The target is a PIN domain-containing protein from Bacillales.

Target sequence: MYRKKGRKRLMLDSNLIKQLIKERSELHLNDPKGYDFWERLTELLSANTLETIEFFEACTEQEAYWLSEIFEDISARVNSRDFIECIKRVDRKYPELQLSKDIRVAEDFMDRT

Starting antibody Fv, numbered sequentially along each chain: VH: QVQLQESGPGLVKPSETLSLTCTVSGFYFYMWSIHWVRQAPGKGLEWLGDIKHGNRTRYNTPFTSRLTISVDTSKNQFSLKLSSVTAADTAVYYCARAGKDIIDHWGQGTLVTVSS VL: EIVLTQSPDFQSVTPKEKVTITCRASQSIDNDLHWYQQKPDQSPKLLIKHASKLESGIPSRFSGSGSGTDFTLTINSLEAEDAATYYCQQDYRVPFTFGQGTKLEIK

Predicted starting complex, target first:
């Protein structure tokens, strides 16, 4: 399947991710269903590091706010310096979110074999 | 009504394993983490490590070979095991709740003495 | 590892005086510095988070300032109940560390 002539079959489903973020944002902070959204979003955003970076490069401030809850979970699975540098760029784009601590925690959970 | 309560034996023999339990209530811990901190008699506070959801742990460097922190989420119970103890491990042991690594509630602590 | 050095180690103080405790970090830790109070035979209690944010339920005579490497805890009008040991603590990078403590006693 060529990208120029057909659909990209490995494309991350950004509409599903945006919908899951919206649904997470409507839950009470302590709602146990929040855990299910964390697991699902982590799985989707850890499947392909390049596509995950593309999503974060285009995400809104509100999306970045909610996704900061799983920065460390994604980092632990993708184990990628490129992902860490990506979320540092998100922090610079949205400095009012003050994500630097979440990013350091994500860095702590990279594979340290 | 956030509550954390440490429990375990007060006396442990040298070379054996110190084993403690922290029982928590009043919060849904998936949004929080549990930290363990100790304080030798008359001394300052020493961070040992923590555990978050997904069994993610972090350990202070000197303890990486001897310390295990675990959770049984069905029982709201957290465990600390410290192997090969010596007199230097005599301390009050605290479990504590943290949000984004800021500890805002502490258990009452339990004294563990390592002695023959 | 990030070392936090408090000053002074010990201070004997008179009620109603202003007390200043400093904490110096061995490297920049932004504002990831928290202050705890520990009274004799008690667990630590969070006073100040993020260098300057007063925790709910803590009297307004407590304040914190600083960023980077130099931090200050101030008690503007000391009360007898403030006799305790005070610790700064960083959560900027693992391993998390505490200062050595500052013990305040009442004259």
């Amino acid at each position: 399947m060529y990208r120029k002539k057909g659909r990209k079959r490995l494309m991350l489903d950004s509409n599903l991710i945006k919908q899951l973020i919206k649904e997470r944002s409507e839950l009470h902070l302590n709602d146990p269903k929040g855990y299910d959204f964390w697991e699902r979003l982590t799985e989707l955003l850890s499947a392909n590091t390049l596509e995950t970076i593309e999503f974060f490069e285009a995400c809104t401030e509100q999306e970045a706010y909610w996704l900061s809850e799983i920065f460390e979970d994604i980092s632990a699975r993708v184990n990628s310096r490129d992902f860490i540098e990506c979320i540092k760029r998100v922090d610079r784009k949205y400095p009012e979110l003050q994500l630097s601590k979440d990013i350091r925690v994500a860095e702590d959970f990279m594979d340290r074999t | 009504q956030v509550q954390l309560q440490e429990s375990g034996p007060g006396l442990v023999k040298p070379s054996e394993t110190l084993s403690l339990t922290c029982t928590v209530s009043g919060f849904y811990f998936y949004m929080w983490s549990i930290h363990w901190v100790r304080q030798a008699p008359g001394k300052g506070l020493e961070w040992l490590g923590d555990i978050k959801h997904g069994n993610r742990t972090r350990y202070n460097t000197p303890f990486t070979s001897r310390l295990t922190i675990s959770v049984d989420t069905s029982k709201n119970q957290f465990s600390l095991k410290l192997s090969s103890v010596t007199a230097a491990d005599t301390a009050v042991y605290y479990c504590a709740r943290a949000g984004k690594d800021i500890i805002d509630h502490w258990g009452q602590g339990t004294l563990v003495t390592v002695s023959s | 590892e990030i070392v936090l050095t408090q000053s002074p180690d010990f201070q004997s103080v008179t009620p109603k005086e202003k007390v200043t405790i400093t904490c110096r970090a061995s490297q920049s830790i932004d504002n990831d510095l928290h202050w705890y109070q520990q009274k004799p035979d008690q667990s630590p209690k969070l006073l100040i988070k993020h260098a300057s944010k007063l925790e709910s339920g803590i009297p307004s005579r407590f304040s914190g300032s600083g960023s980077g490497t130099d931090f200050t805890l101030t008690i503007n009008s000391l009360e007898a109940e403030d006799a305790a040991t005070y610790y700064c603590q960083q959560d900027y990078r693992v391993p998390f560390t505490f200062g050595q403590g500052t013990k305040l006693e009442i004259k």

Every structure and binding outcome here is a computed prediction, not a measurement.

The first mutant carries heavy R58I in CDR-H2, replacing an arginine that forms a salt bridge with target Asp108 and rests against target Phe109. The resulting complex is likely far looser than with the starting sequence, which remains the working design. The mutant cannot be placed reliably on the target, so there are no new contacts to read. Isoleucine is shorter and uncharged, making the lost salt bridge a plausible cause.

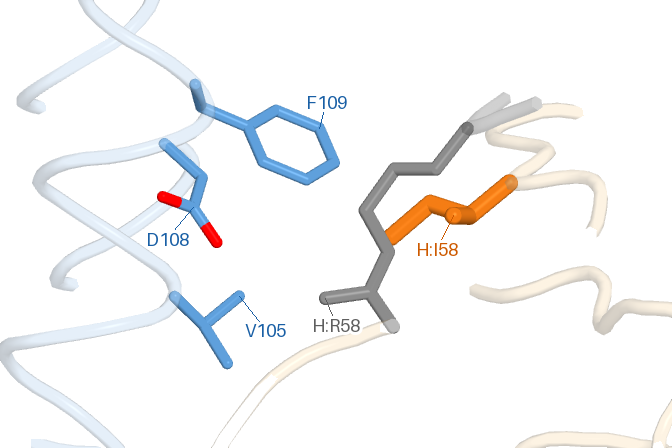
Heavy R58I beside target Asp108 and Phe109, with the old side chain gray, the new one orange and target residues blue. These views use one predicted model apiece and draw its polar contacts as dashes; some don't hold up in repeat predictions, and the text doesn't count them.

Heavy H53R, also in CDR-H2, replaces a histidine lying against target Tyr35 and Trp38. In our computational screen, it is predicted to strengthen binding greatly, and this mutant becomes the working design. The arginine still touches Trp38, and adds a hydrogen bond to the backbone of target Glu69 and a salt bridge with target Asp73. Nearby, heavy Arg56 gains a salt bridge with target Glu72 and no longer sits close to the like charge of target Arg77. A long, positive side chain probably suits this spot because it can reach acidic residues while staying against an aromatic ring.

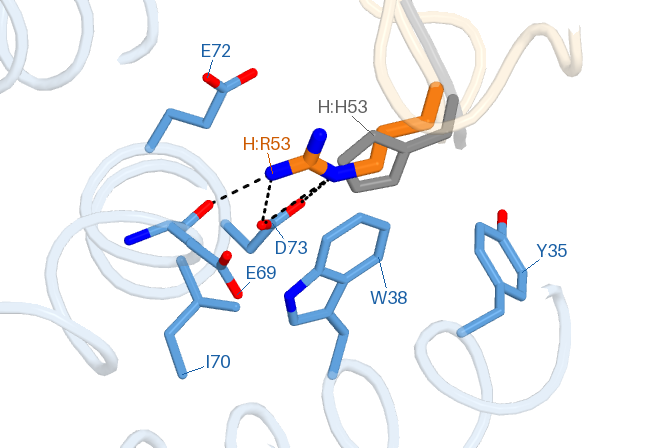
Heavy H53R among target Tyr35, Trp38, Glu69 and Asp73.

Heavy R53Y exchanges that arginine, with its contacts to target Trp38, Glu69 and Asp73, for tyrosine. With tyrosine in place, predicted binding falls sharply, so the arginine stays. The new ring lies against target Tyr35 and hydrogen bonds to it and to target Glu39. These contacts apparently cannot replace the salt bridge and backbone hydrogen bond, which histidine also lacks.

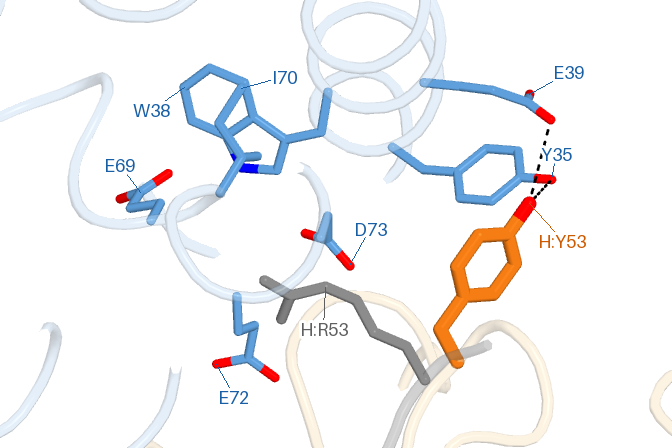
Heavy R53Y with target Tyr35, Trp38, Glu39, Glu69 and Asp73.

In CDR-H3, heavy D101Y replaces an aspartate that sits against target Lys101 and pairs with its charge. The complex is likely about as tight as before, and the mutation is not kept. Tyrosine touches target Lys101 and Val105 and hydrogen bonds to target Asp102, while heavy Met31 and light Asp32 pick up contacts of their own. These gains may offset the missing salt bridge.

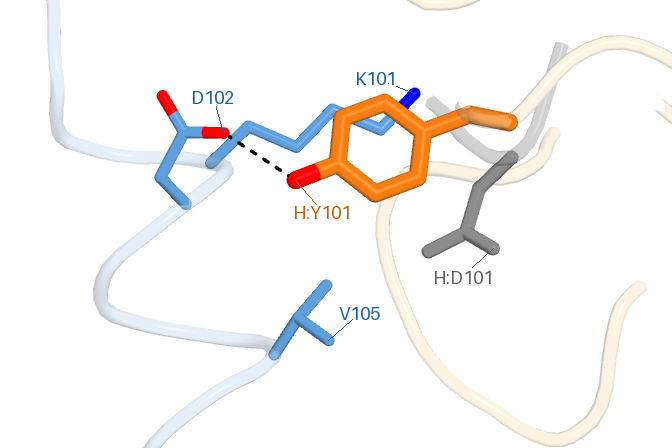
Heavy D101Y next to target Lys101, Asp102 and Val105.

Light F96D, in CDR-L3, puts aspartate in place of a phenylalanine that only grazes target Lys101. The screen predicts weaker binding, so phenylalanine is retained. Despite the nearby lysine, the aspartate finds no stable partner on the target. Contacts explain little here, although the ring may help support the antibody's own loops.

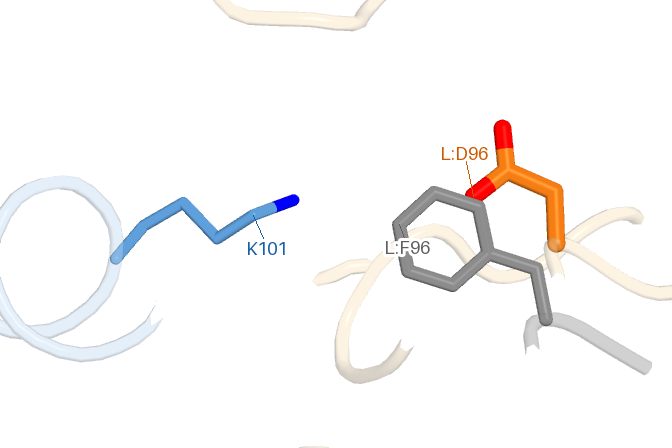
Light F96D near target Lys101.

Heavy R58K keeps a positive charge where arginine meets target Asp108 and Phe109. With lysine there, modelled binding drops steeply, and the working design is unchanged. No dependable bound structure emerges for this mutant. Charge alone seems insufficient: arginine's flat guanidinium group offers reach, hydrogen bonding geometry and a packing surface that lysine's amine does not reproduce.

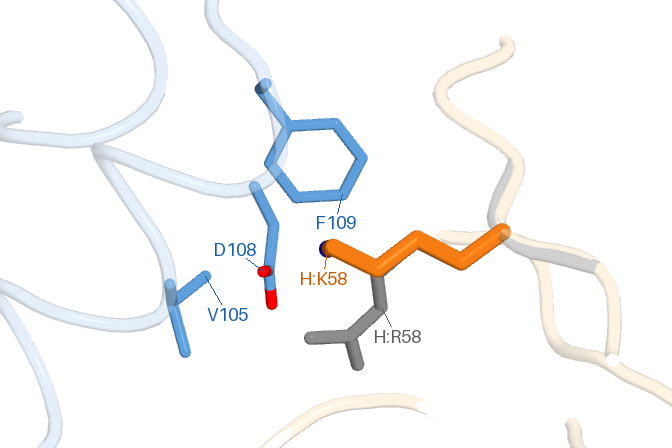
Heavy R58K laid onto the working design's pose, beside target Asp108 and Phe109.

Light R93F changes a CDR-L3 arginine that just brushes target Arg104 and Glu107. This complex is likely looser than with the working design, and the mutation is dropped. Phenylalanine makes no lasting contact with the target. Heavy Arg53 gains a salt bridge with target Glu72 and packing against target Asp73, so the contacts do not account for the decline.

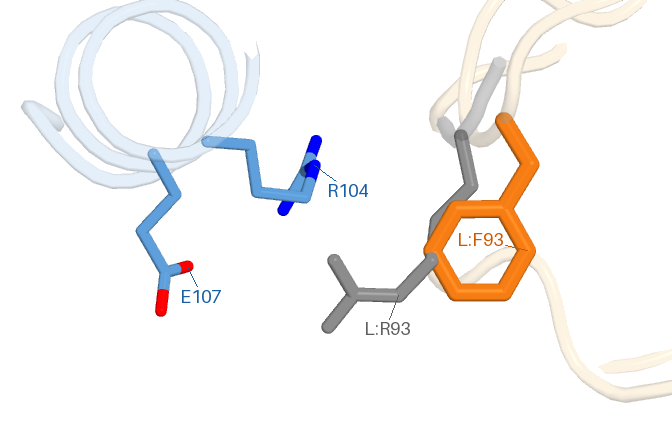
Light R93F near target Arg104 and Glu107.

Light R93K replaces the same lightly engaged arginine while preserving its charge. Computationally, this also weakens binding, so light Arg93 stays. Lysine has no steady target partner, and although heavy Arg53 gains packing against target Asp73, heavy Arg58 loses its salt bridge with target Asp108. That loss may contribute, but it cannot explain the phenylalanine result. Together, the two mutants suggest an indirect role for this arginine that goes beyond charge.

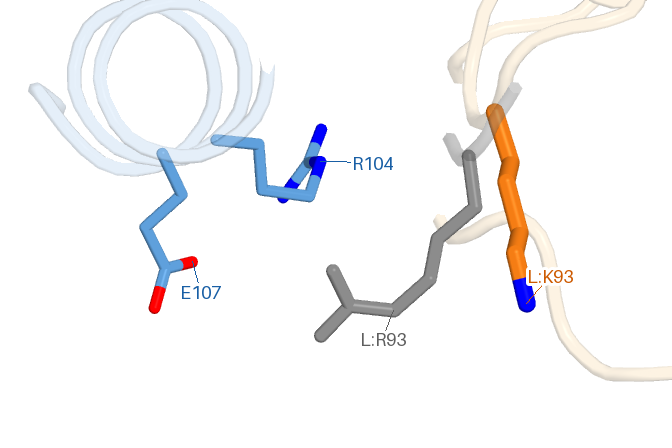
Light R93K near target Arg104 and Glu107.

Heavy K52R, in CDR-H2, replaces a lysine that touches target Glu72 and Phe109 and forms a salt bridge with the glutamate. With arginine in place, predicted binding rises, and the mutation joins heavy H53R in the working design. Heavy Arg52 keeps the salt bridge and the Phe109 contact, while neighbouring heavy Arg53 now also lies against Glu72 and pairs with its charge. The benefit may come from a better arrangement of both arginines around one carboxylate.

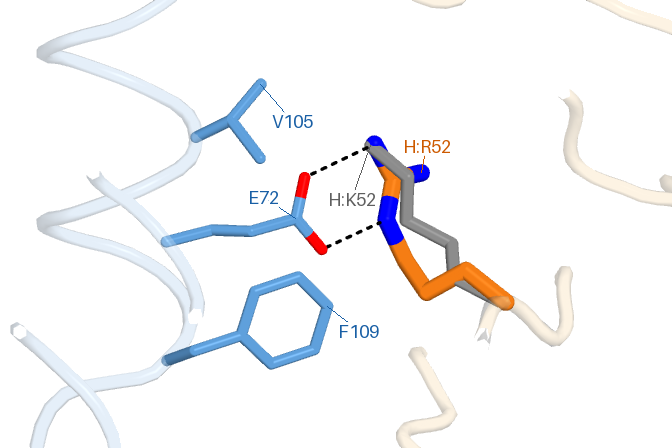
Heavy K52R with target Glu72, Val105 and Phe109.

Light D30Q removes the charge from a CDR-L1 residue that forms a salt bridge with target Arg104. The complex is likely no tighter or looser, and the aspartate is kept. Glutamine only skims target Ser100 and Arg104. This salt bridge appears dispensable, perhaps because light Asp32 pairs with the same arginine.

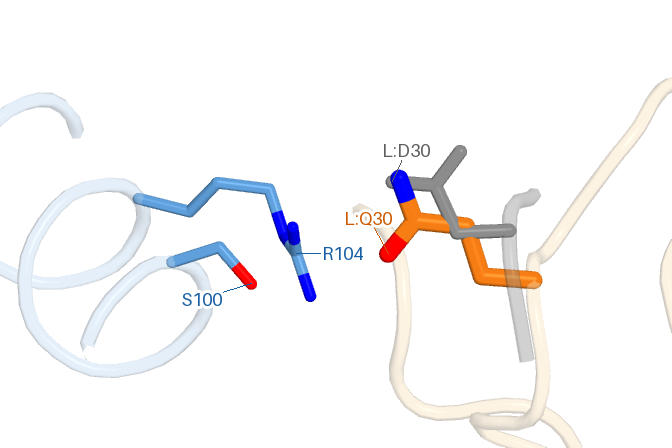
Light D30Q beside target Ser100 and Arg104.

Heavy R56L replaces a CDR-H2 arginine that lies against target Glu72, Asp73 and Phe109 and forms salt bridges with both acids. Our screen predicts essentially unchanged binding, and the mutation is not carried forward. Leucine settles against target Glu72, Ala76 and Phe109. Elsewhere, heavy Tyr30 gains contact with target Gly34, while heavy Met31 loses target Trp38 and heavy Arg53 loses Glu72. Hydrophobic packing plausibly makes up for the lost charge pairs at this partly nonpolar spot.

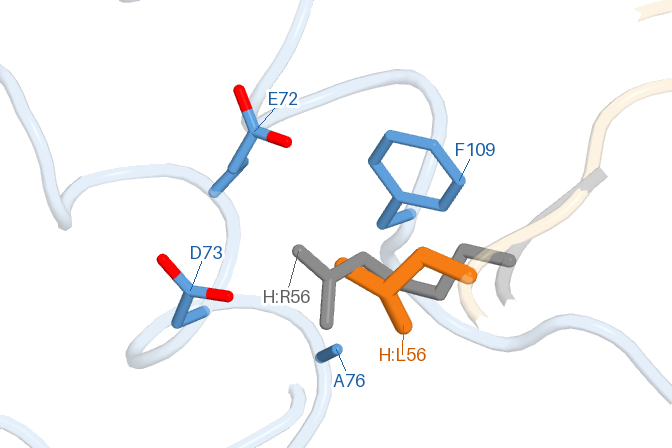
Heavy R56L among target Glu72, Asp73, Ala76 and Phe109.

Heavy R58G removes the whole side chain that rests on target Asp108 and Phe109 and pairs with the aspartate. With glycine here, expected binding falls a long way, so arginine remains. Glycine holds no steady contact, and heavy Arg53 loses its packing against target Glu72. New hydrogen bonds link heavy Trp32 to target Asn30 and the backbone of heavy Thr57 to target Arg112, but they seem poor compensation for the missing arginine.

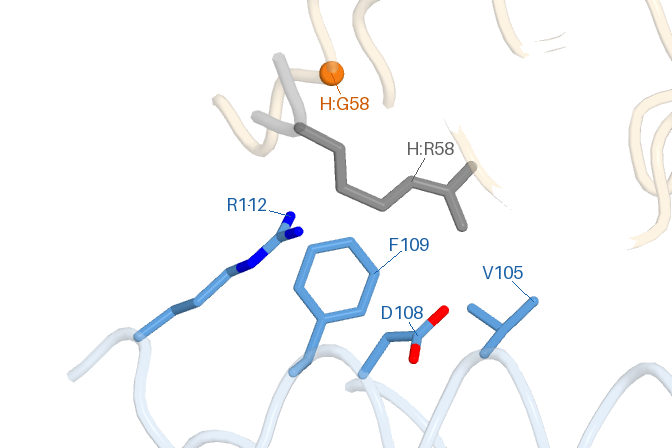
Heavy R58G with target Asp108, Phe109 and Arg112.

In CDR-H1, heavy Y28A trims a tyrosine that touches target Asn30 and Pro32. The complex is likely as tight as with the working design, which keeps its tyrosine. Alanine no longer engages the target, while heavy Tyr30 gains contact with target Gly34. The ring probably adds little, a reminder that a visible contact need not be an important one.

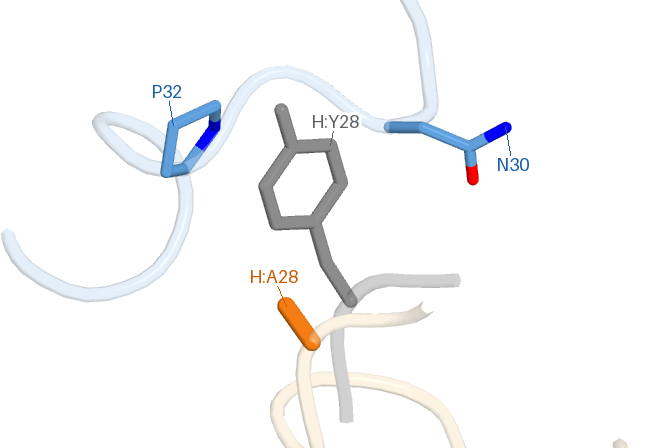
Heavy Y28A beside target Asn30 and Pro32.

Light D32T replaces the other CDR-L1 aspartate paired with target Arg104. The screen predicts about the same binding, and the mutation is set aside. Threonine makes only glancing contact with the arginine. Either aspartate can apparently be spared alone, possibly because an exposed salt bridge gains little over contact with water. Removing both is untested.

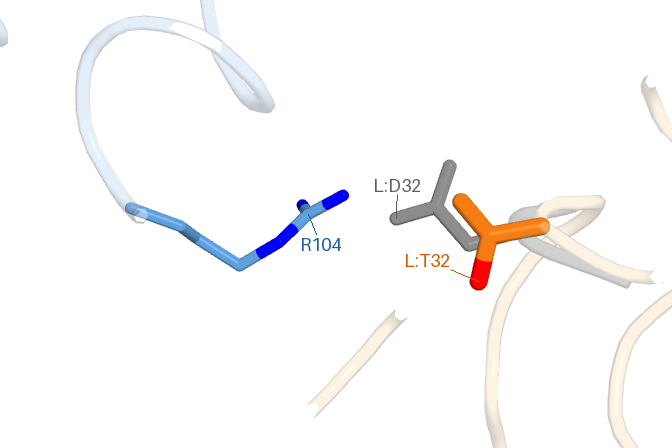
Light D32T beside target Arg104.

Heavy R58N puts a short, neutral amide where arginine engages target Asp108 and Phe109. With asparagine in place, computed binding falls, and the working design keeps arginine. Asparagine still touches Phe109, and both it and the backbone of heavy Thr57 hydrogen bond to target Arg112. Light Arg93 takes up a salt bridge with Asp108. These partial substitutes may explain why the loss is milder than for the other replacements at this position.

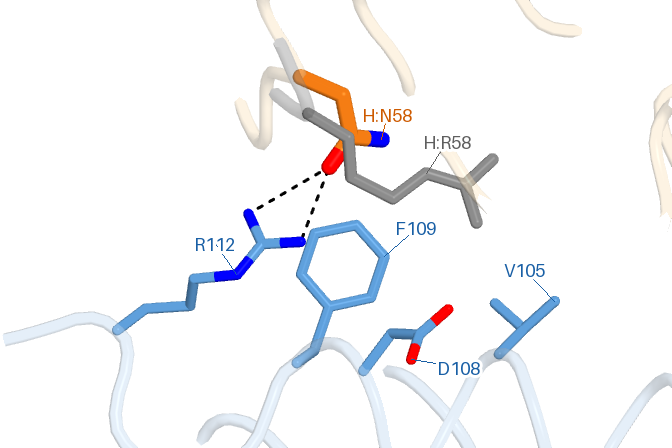
Heavy R58N with target Asp108, Phe109 and Arg112.

Heavy D101N keeps the shape but removes the charge of the aspartate paired with target Lys101. The complex is likely looser, so the aspartate stays. Asparagine still lies against the lysine, without a salt bridge. Light Asp32 gains one to that lysine, but light Asp91 loses its backbone hydrogen bond to it. Since tyrosine is tolerated here, the position seems to need either the charge or extra contacts in its place, and asparagine supplies neither.

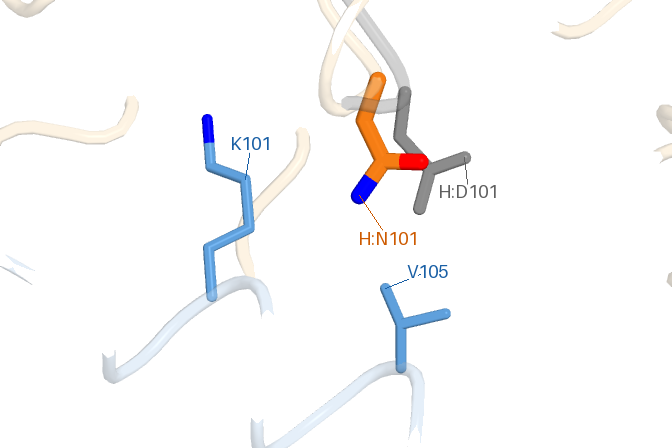
Heavy D101N next to target Lys101 and Val105.

Heavy Y30Q replaces a CDR-H1 tyrosine resting against target Tyr35 and Trp38. In our screen, it is predicted to strengthen binding, and this mutant becomes the working design. Glutamine touches only Tyr35, but neighbouring heavy Met31 gains contacts with target Pro32, Gly34 and Tyr35 while leaving target Glu69. The slimmer, more flexible side chain may let the methionine settle more fully against the target.

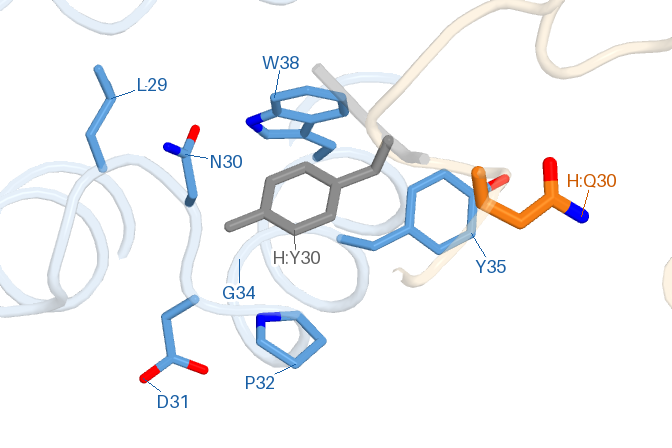
Heavy Y30Q with target Pro32, Gly34, Tyr35 and Trp38.

The best design overall combines heavy Y30Q, K52R and H53R with an unchanged light chain. It is predicted to bind far better than the start, and its interface is modelled with confidence.

Final sequence: VH: QVQLQESGPGLVKPSETLSLTCTVSGFYFQMWSIHWVRQAPGKGLEWLGDIRRGNRTRYNTPFTSRLTISVDTSKNQFSLKLSSVTAADTAVYYCARAGKDIIDHWGQGTLVTVSS VL: EIVLTQSPDFQSVTPKEKVTITCRASQSIDNDLHWYQQKPDQSPKLLIKHASKLESGIPSRFSGSGSGTDFTLTINSLEAEDAATYYCQQDYRVPFTFGQGTKLEIK

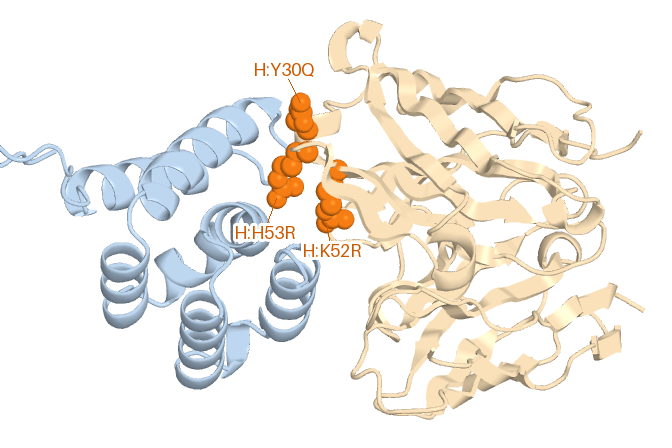
The whole final complex, with the target pale blue, the binder pale orange and side chains that differ from the start as orange spheres.

Against this target, the predictions chiefly favor an arginine-rich CDR-H2 facing target Glu72, Asp73, Asp108 and Phe109. Heavy position 58 calls for arginine, with isoleucine, lysine, glycine and asparagine all faring worse. Heavy position 53 strongly prefers arginine to histidine or tyrosine, and heavy position 52 prefers it to lysine. Heavy position 56 is more permissive and accepts leucine.

Around that core, the predictions favor glutamine over tyrosine at heavy position 30, with heavy Met31 lying against the target surface around Tyr35 and Trp38. Facing target Lys101, heavy position 101 takes aspartate or tyrosine, while asparagine is best avoided. Light Arg93 and Phe96 are worth keeping despite their faint contacts, whereas heavy Tyr28, light Asp30 and light Asp32 each tolerate the one replacement tried. Avoid assuming that a conservative mutation is harmless: lysine is predicted to bind less well than arginine at every position where the two are compared.